Designing a minibinder against a SWIM-type domain-containing protein

The target is a SWIM-type domain-containing protein from a Nitrososphaerota archaeon.

Target sequence: MMDSREELASHFTHYSKYGNKFPKAIEAVLSGSVKKHTFSPSGRVVLTVVGRDGEEFIDPERPFCSCDNFFFKVLGGGAELCYHLLSYKIASESKRLDTVAFSDEEYASVLSAISRDVLTNMREQRR

Starting minibinder: MIDFKKVLAEEKKKLKEKKGNKEKQEKIAKKFFDKLQKEFKKNPDDLSYVYLIIIFAKILLYL

Computed backbone of the complex, before any changes:
Amino acid sequence: MMDSREELASHFTHYSKYGNKFPKAIEAVLSGSVKKHTFSPSGRVVLTVVGRDGEEFIDPERPFCSCDNFFFKVLGGGAELCYHLLSYKIASESKRLDTVAFSDEEYASVLSAISRDVLTNMREQRR
Amino acid sequence: MIDFKKVLAEEKKKLKEKKGNKEKQEKIAKKFFDKLQKEFKKNPDDLSYVYLIIIFAKILLYL
Repeated sequence: MMDSREELASHFTHYSKYGNKFPKAIEAVLSGSVKKHTFSPSGRVVLTVVGRDGEEFIDPERPFCSCDNFFFKVLGGGAELCYHLLSYKIASESKRLDTVAFSDEEYASVLSAISRDVLTNMREQRR
Repeated sequence: MIDFKKVLAEEKKKLKEKKGNKEKQEKIAKKFFDKLQKEFKKNPDDLSYVYLIIIFAKILLYL
């Protein structure tokens, strides 16, 4: 099977340098958790990864991730990236992004829903 | 490109200067969120302001 964990991991062995983030990233890719939201006709794109603690915004070009690992370890120093950003690299390079198409009329509501989920998950984790 | 660390450090300093005064800290926070929302409305293709809103919410949560 082309989707096996072993096949995907062997193809991306150069990312094993990221330690335990690598198997987490592989799992996210295989579960279809790396989402690409496209909006037409504008061509806007919103990227998210559904992680263990809920959905997170990502922006690989910035870079940015809404997760706590990015906040404490990447912005705070000590790490290059979080496993959500690594999962995007793997999903993009292996053509395993889960793409969902929307109209531009839906942009504000989709963005609002994702943002609300991110902020709600943040407070629930605090508890 | 917006320097998240610099912008957030300035806001953290304002909050620390009002330590012990919840009302003034809430006012500082509301003012900054309103500013970020206004900037996003000017350029809704630029998600940097949404990211700043999220990061600042984390700062307040873990303060």

Every structure and every change in binding described here comes from computation, not from measurement.

Is the Tyr51→Leu variant predicted to bind the target more strongly than the starting design?

Prediction: No, it appears to bind more weakly. In the binder's third helix, Tyr51 hydrogen-bonds to the target's Asp59 and rests against Arg62 and Phe64. Leucine keeps the latter contacts and reaches Phe57, but has no hydroxyl for Asp59. The binder's first two residues also let go of Arg62. Which loss matters is unclear, and tyrosine stays.

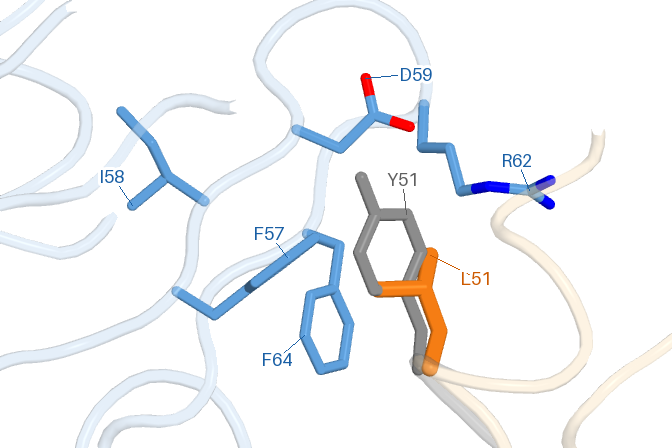
Tyr51→Leu beside target Phe57, Asp59, Arg62 and Phe64, with the old side chain gray, the new one orange and target residues blue. Here and below, any dashes link polar atoms that lie close in one sampled model; a bond that most other predictions lack is treated as absent in the text.

Is the Leu47→Phe variant a stronger or weaker binder than the starting design?

Prediction: Much weaker. Leu47, early in the third helix, lies against the target's Leu111. Phenylalanine adds Val46 and Tyr107, but the binder's Val50 loses target Phe57. The ring may be too bulky to let the helix settle, so touching more residues need not help.

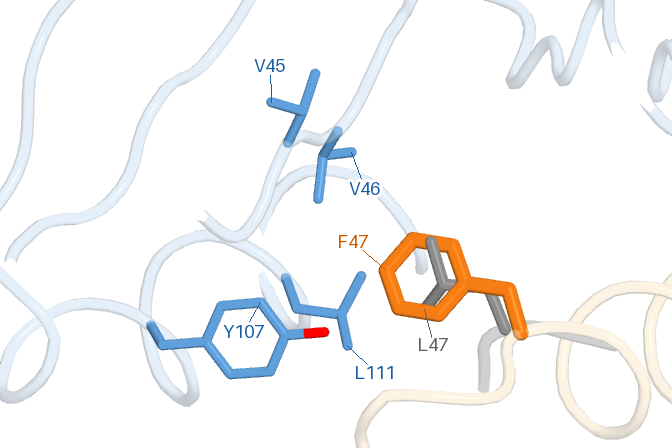
Leu47→Phe with target Val45, Val46, Tyr107 and Leu111.

Should we expect Ala57→Val to boost binding?

Prediction: No, expect little change. Ala57, further along the third helix, touches the target's Met122. Valine also reaches Leu119, and the binder's Ile54 picks up Met122. The extra nonpolar surface seems tolerated but unrewarded, so the starting design remains the best design so far.

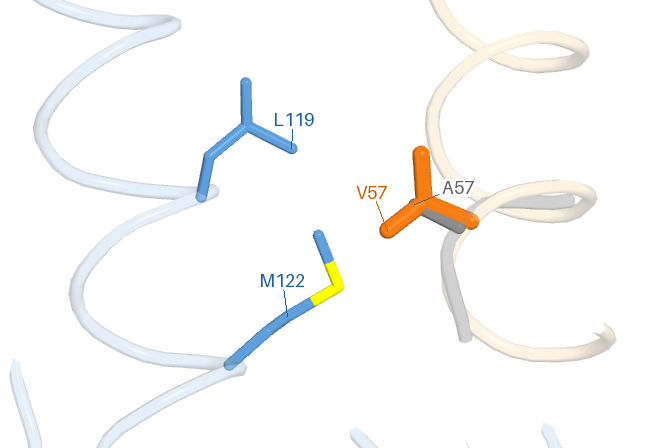
Ala57→Val with target Leu119 and Met122.

Is the Tyr51→Val variant predicted to bind more strongly?

Prediction: No, it appears comparable, and it is not adopted. Valine keeps the target's Arg62 and Phe64. Like leucine, it gives up Asp59, and the binder's first two residues again release Arg62, so those losses alone cannot explain leucine's decline. The binder's Leu47 gains target Phe57, which might compensate, although Ile55 loses target Phe71.

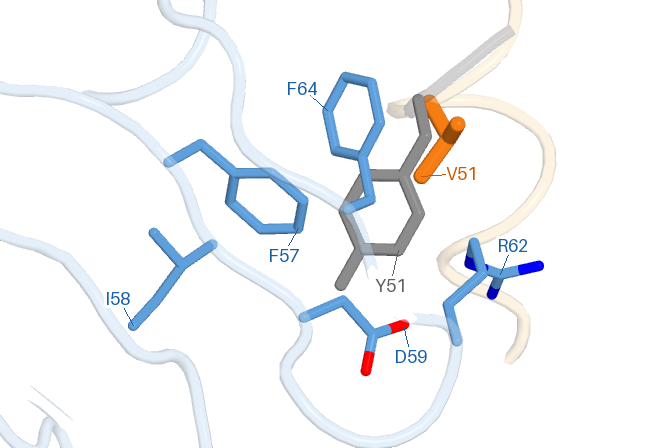
Tyr51→Val with target Phe57, Asp59, Arg62 and Phe64.

Does Leu8→His make a stronger or weaker binder than the best design so far?

Prediction: Stronger, and the mutation is carried forward. Leu8, in the first helix, has no lasting contact with the target, whereas histidine lays its flat ring against the target's Phe71 and Leu75. Elsewhere, binder Phe4 gains target Phe64, Lys5 hydrogen-bonds to the backbone of target Gly77, and Asp46 forms a salt bridge with target Arg62. Binder Ile2 and Ile55 lose target Arg62 and Phe71, respectively, but on balance histidine seems to seat the first helix better.

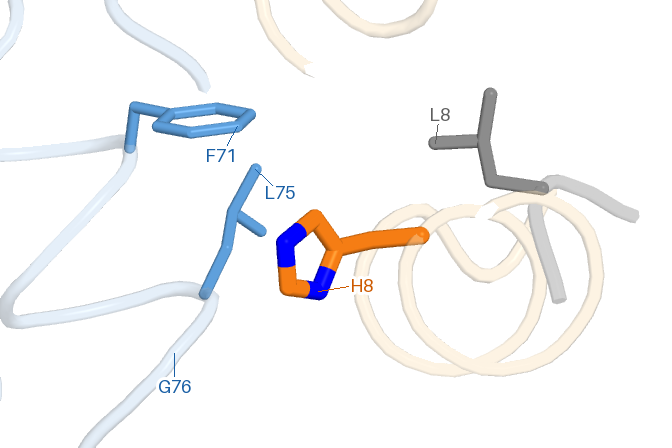
Leu8→His with target Phe71, Leu75 and Gly76.

Should we expect Ile55→Phe to improve binding?

Prediction: No, expect a steep decline. From the middle of the third helix, Ile55 meets the target's Phe64 and Leu75. Phenylalanine adds Phe70 and Phe71, but the binder's His8 loses target Leu75, Lys5 loses Gly77 and Ala57 loses Met122. Despite some gains elsewhere, the ring probably crowds a patch that the first and third helices share.

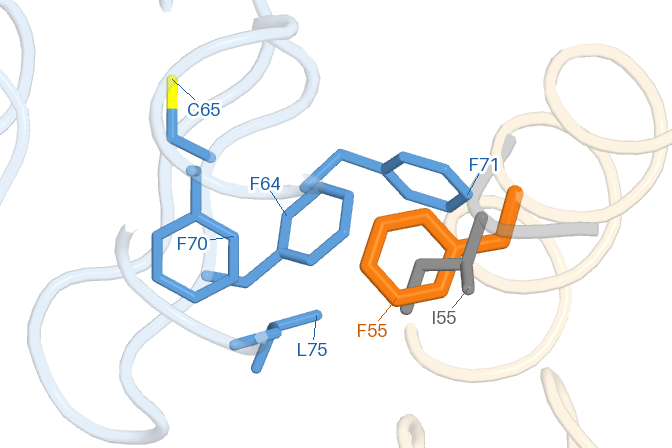
Ile55→Phe with target Phe64, Phe70, Phe71 and Leu75.

Is the Ile55→Val variant predicted to bind more strongly?

Prediction: No, it appears to bind more weakly. Valine touches the same target residues, Phe64 and Leu75, so no lost partner explains the result. Being one carbon shorter, it may fill the space less snugly. With both a larger and a smaller side chain faring worse, isoleucine stays.

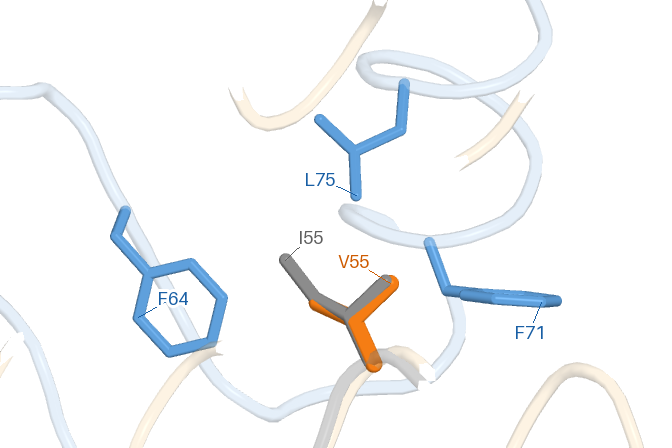
Ile55→Val with target Phe64, Phe71 and Leu75.

Is Asp46→Glu + Val50→Ile + Ala57→Leu a stronger or weaker binder than the best design so far?

Prediction: Stronger, and all three mutations are kept. In the loop before the third helix, Glu46 preserves the salt bridge to the target's Arg62. Within that helix, Ile50 retains target Phe57 and extends to Leu111, while Leu57 only grazes Leu119 and Met122. Binder Phe40 loses target Leu111, and Pro44 loses its backbone hydrogen bond to target Tyr107. Fuller nonpolar packing is a plausible cause of the gain, but this trial cannot credit any single mutation.

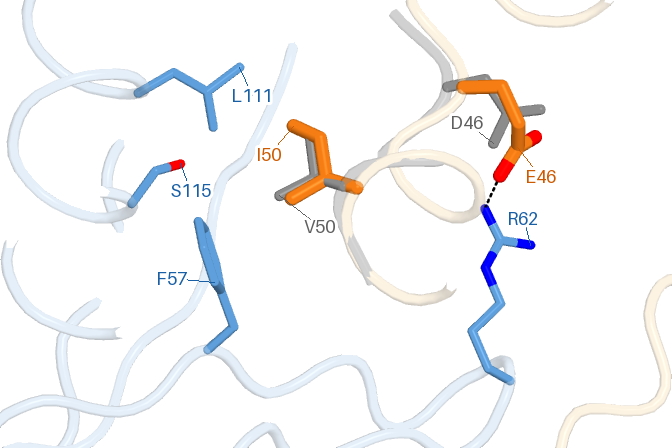
Val50→Ile and Asp46→Glu with target Phe57, Arg62, Leu111 and Ser115.

Should we expect Lys5→Leu + Lys58→Glu + Tyr62→Asp to boost binding?

Prediction: No, expect a sharp drop. The variant cannot be placed reliably on the target, so only the old contacts can guide us. Lys5, in the first helix, touches the target's Leu75 and bonds to the Gly77 backbone. Late in the third helix, Lys58 hydrogen-bonds to the backbone of target Ser66 and Cys67, pairs with Asp68 and lies along Phe71 and Met122. Binder Tyr62 hydrogen-bonds to that same Asp68 and leans on Phe71 and Phe72. Two new acids near Asp68 would probably be repelled, though the blame cannot be divided.

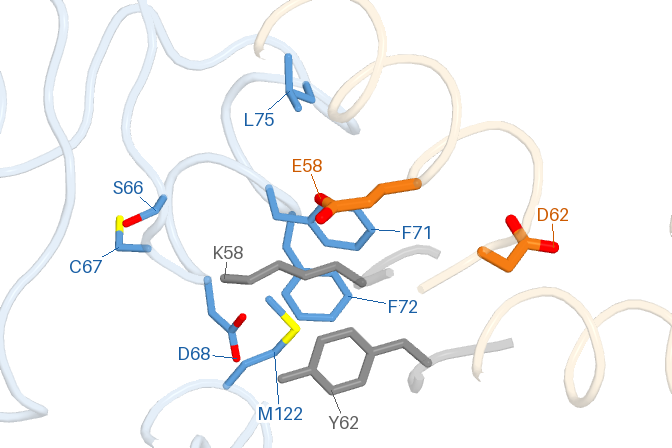
Lys58→Glu and Tyr62→Asp, with the variant laid onto the earlier design's pose, near target Ser66, Cys67, Asp68, Phe71 and Phe72.

Is the Lys5→Ala + Leu47→Asn + Leu61→Ile variant predicted to bind more strongly?

Prediction: No, it appears to bind far more weakly, again with no dependable position on the target. Alanine cannot make Lys5's hydrogen bond, and asparagine puts a polar group where Leu47 met the target's Leu111. Isoleucine changes the shape of Leu61, which touched target Met122 near the end of the third helix. Any of these could contribute, and none is kept.

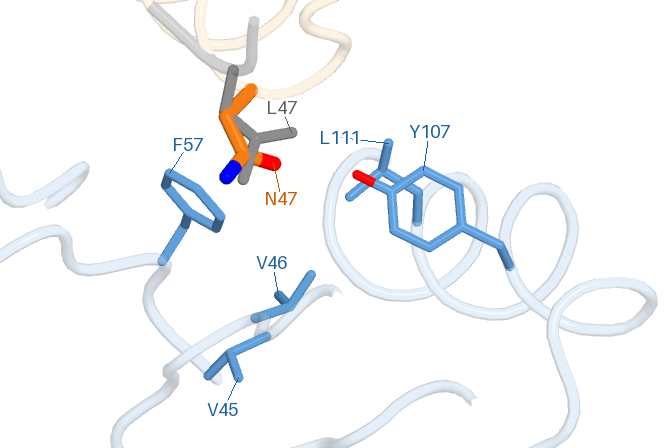
Leu47→Asn with target Val46, Phe57, Tyr107 and Leu111.

Does Tyr62→Arg make a stronger or weaker binder than the best design so far?

Prediction: Weaker. Arginine turns the hydrogen bond with the target's Asp68 into a salt bridge and still touches Phe72, but gives up Phe71. A complementary charge apparently cannot replace tyrosine, whose ring suits the aromatic neighbors while its hydroxyl serves the acid.

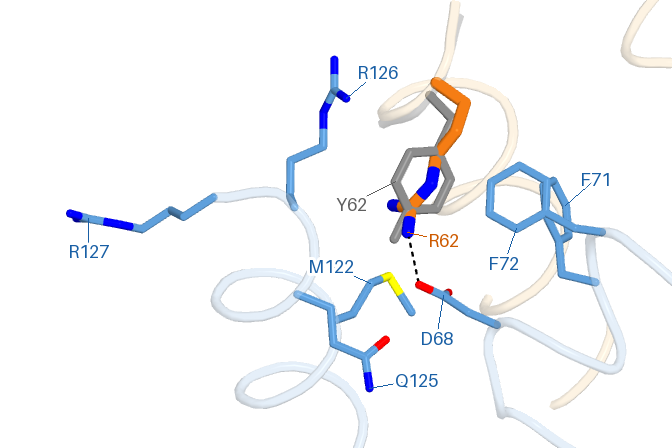
Tyr62→Arg with target Asp68, Phe71, Phe72 and Arg126.

Should we expect Lys5→Met to strengthen binding?

Prediction: No, expect a decline. Methionine mimics lysine's long stem and still lies against the target's Leu75, but has no amino group for the Gly77 backbone. The binder's Tyr51 also loses its hydrogen bond to target Asp59. Nonpolar contact alone seems insufficient at this position.

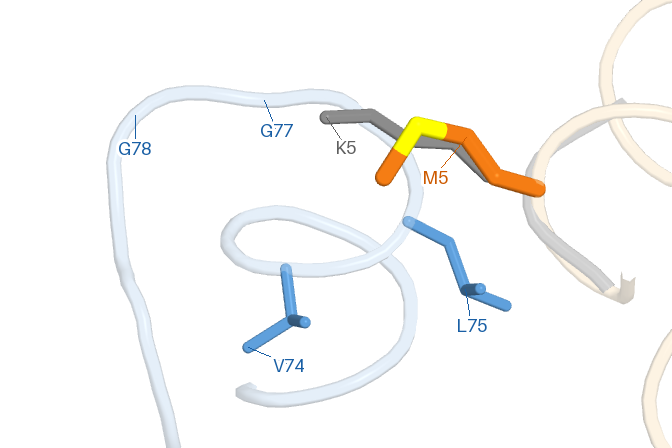
Lys5→Met with target Val74, Leu75 and Gly77.

Is the His8→Leu variant predicted to bind more strongly?

Prediction: No, it appears to bind much more weakly. The restored leucine touches the target's Leu75 but not Phe71. Binder Lys5 loses target Gly77, and the salt bridges from Asp45 and Glu46 to target Arg44 and Arg62 disappear, although Glu46 and Leu47 find new packing partners. This supports the idea that histidine helps position the whole binder.

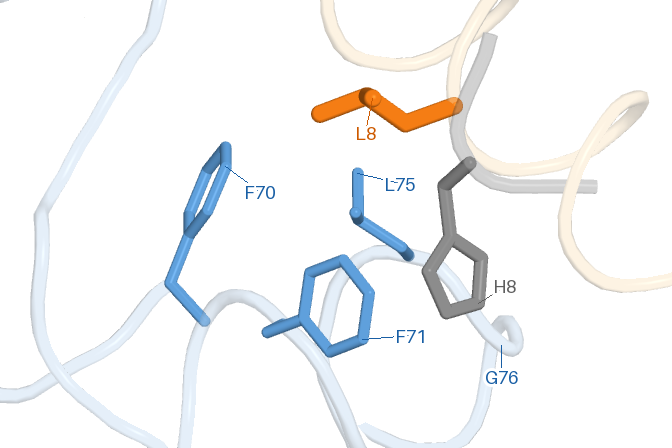
His8→Leu with target Phe70, Phe71 and Leu75.

Is the Leu57→Val variant a stronger or weaker binder than the best design so far?

Prediction: Neither, it is about on par. Leucine only brushes the target's Leu119 and Met122, and valine brushes Met122 alone. Leucine stays, but this result and the earlier Ala57→Val trial suggest that the position is forgiving and contributes little.

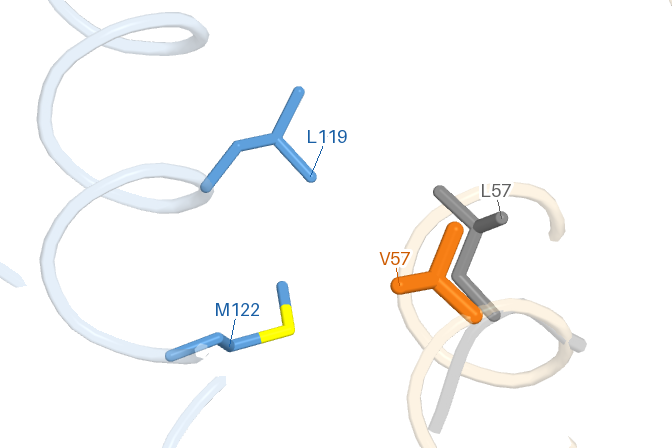
Leu57→Val with target Leu119 and Met122.

Should we expect Lys5→Glu to boost binding?

Prediction: No, expect a decline. Glutamate hardly reaches the target's Leu75 and cannot donate a hydrogen bond to the Gly77 backbone. The binder's Ile54 also loses target Phe64. Since methionine and glutamate both lack lysine's amino group and both fall short, that group probably matters.

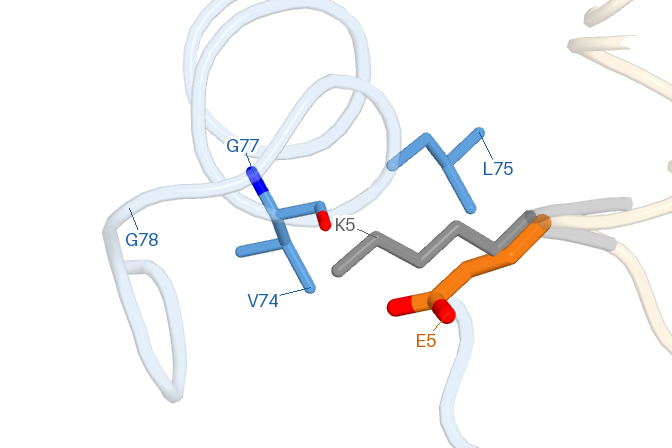
Lys5→Glu with target Val74, Leu75 and Gly77.

Is the His8→Arg variant predicted to bind more strongly?

Prediction: No, it appears to bind more weakly. Arginine makes no stable contact with the target, and the binder seems to shift. Its Phe4 leaves target Arg62 and Phe64 and its Lys5 leaves Leu75, while its Gln25 and Ile28 meet the target's Phe71, Phe72 and Leu75 instead. A long, charged side chain looks a poor substitute for a compact ring on this nonpolar patch.

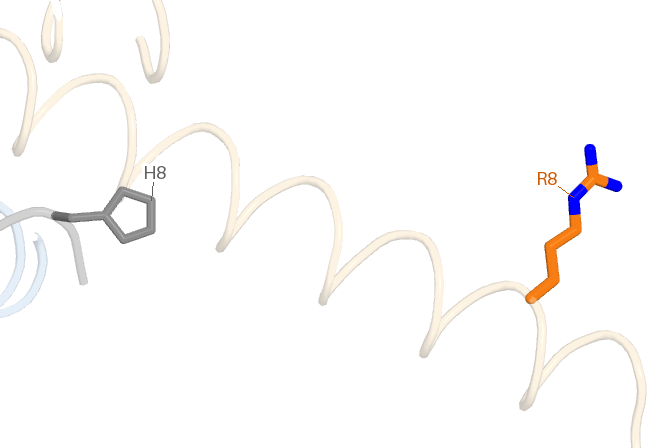
His8→Arg, with the old binder laid onto the new pose and no target residue close enough to be drawn.

Does Lys35→Glu make a stronger or weaker binder than the best design so far?

Prediction: Stronger, and the mutation is kept. Position 35 lies in the second helix, and neither side chain holds any contact with the target, so the interface does not explain the gain. Reversing a charge in this lysine-rich binder might steady its fold or improve its overall electrostatics, but that is conjecture.

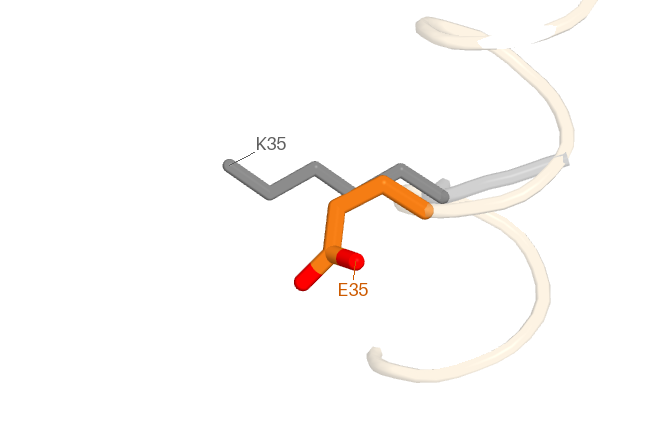
Lys35→Glu, with no target residue close enough to be drawn.

The best design overall carries Leu8→His + Lys35→Glu + Asp46→Glu + Val50→Ile + Ala57→Leu. It is predicted to bind far more strongly than the starting design, and its interface is modelled with confidence.

Final minibinder: MIDFKKVHAEEKKKLKEKKGNKEKQEKIAKKFFDELQKEFKKNPDELSYIYLIIIFLKILLYL

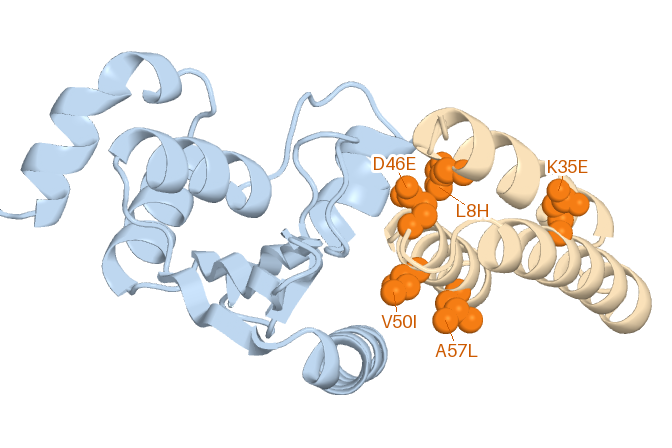
The final complex, with the target pale blue, the binder pale orange and the side chains that differ from the start as orange spheres.

What, then, does this target want from a binder? The predictions favor a helix of well-fitted aliphatic side chains, here Leu47, Ile50, Ile54 and Ile55, covering the target's Phe57, Phe64, Leu75, Leu111 and Val118. Size matters: phenylalanine at 47 or 55 is heavily penalized, and valine at 55 also falls short. Binder position 57 is tolerant, and position 51 accepts tyrosine or valine more readily than leucine.

In the first helix, the predictions favor histidine at 8, against the target's Phe71 and Leu75, and lysine at 5, bonding to the Gly77 backbone. Leucine or arginine at 8 and methionine or glutamate at 5 all do worse.

Around the nonpolar patch, the favored design matches the target's charges. Binder Asp45 and Glu46 face target Arg44 and Arg62, while binder Lys58 and Tyr62 engage target Asp68 and its aromatic neighbors. Arginine at binder position 62 is disfavored, and acids at 58 and 62 are best avoided, though they were tried only together and with another mutation. Away from the interface, the predictions prefer glutamate to lysine at 35, for reasons the contacts do not reveal.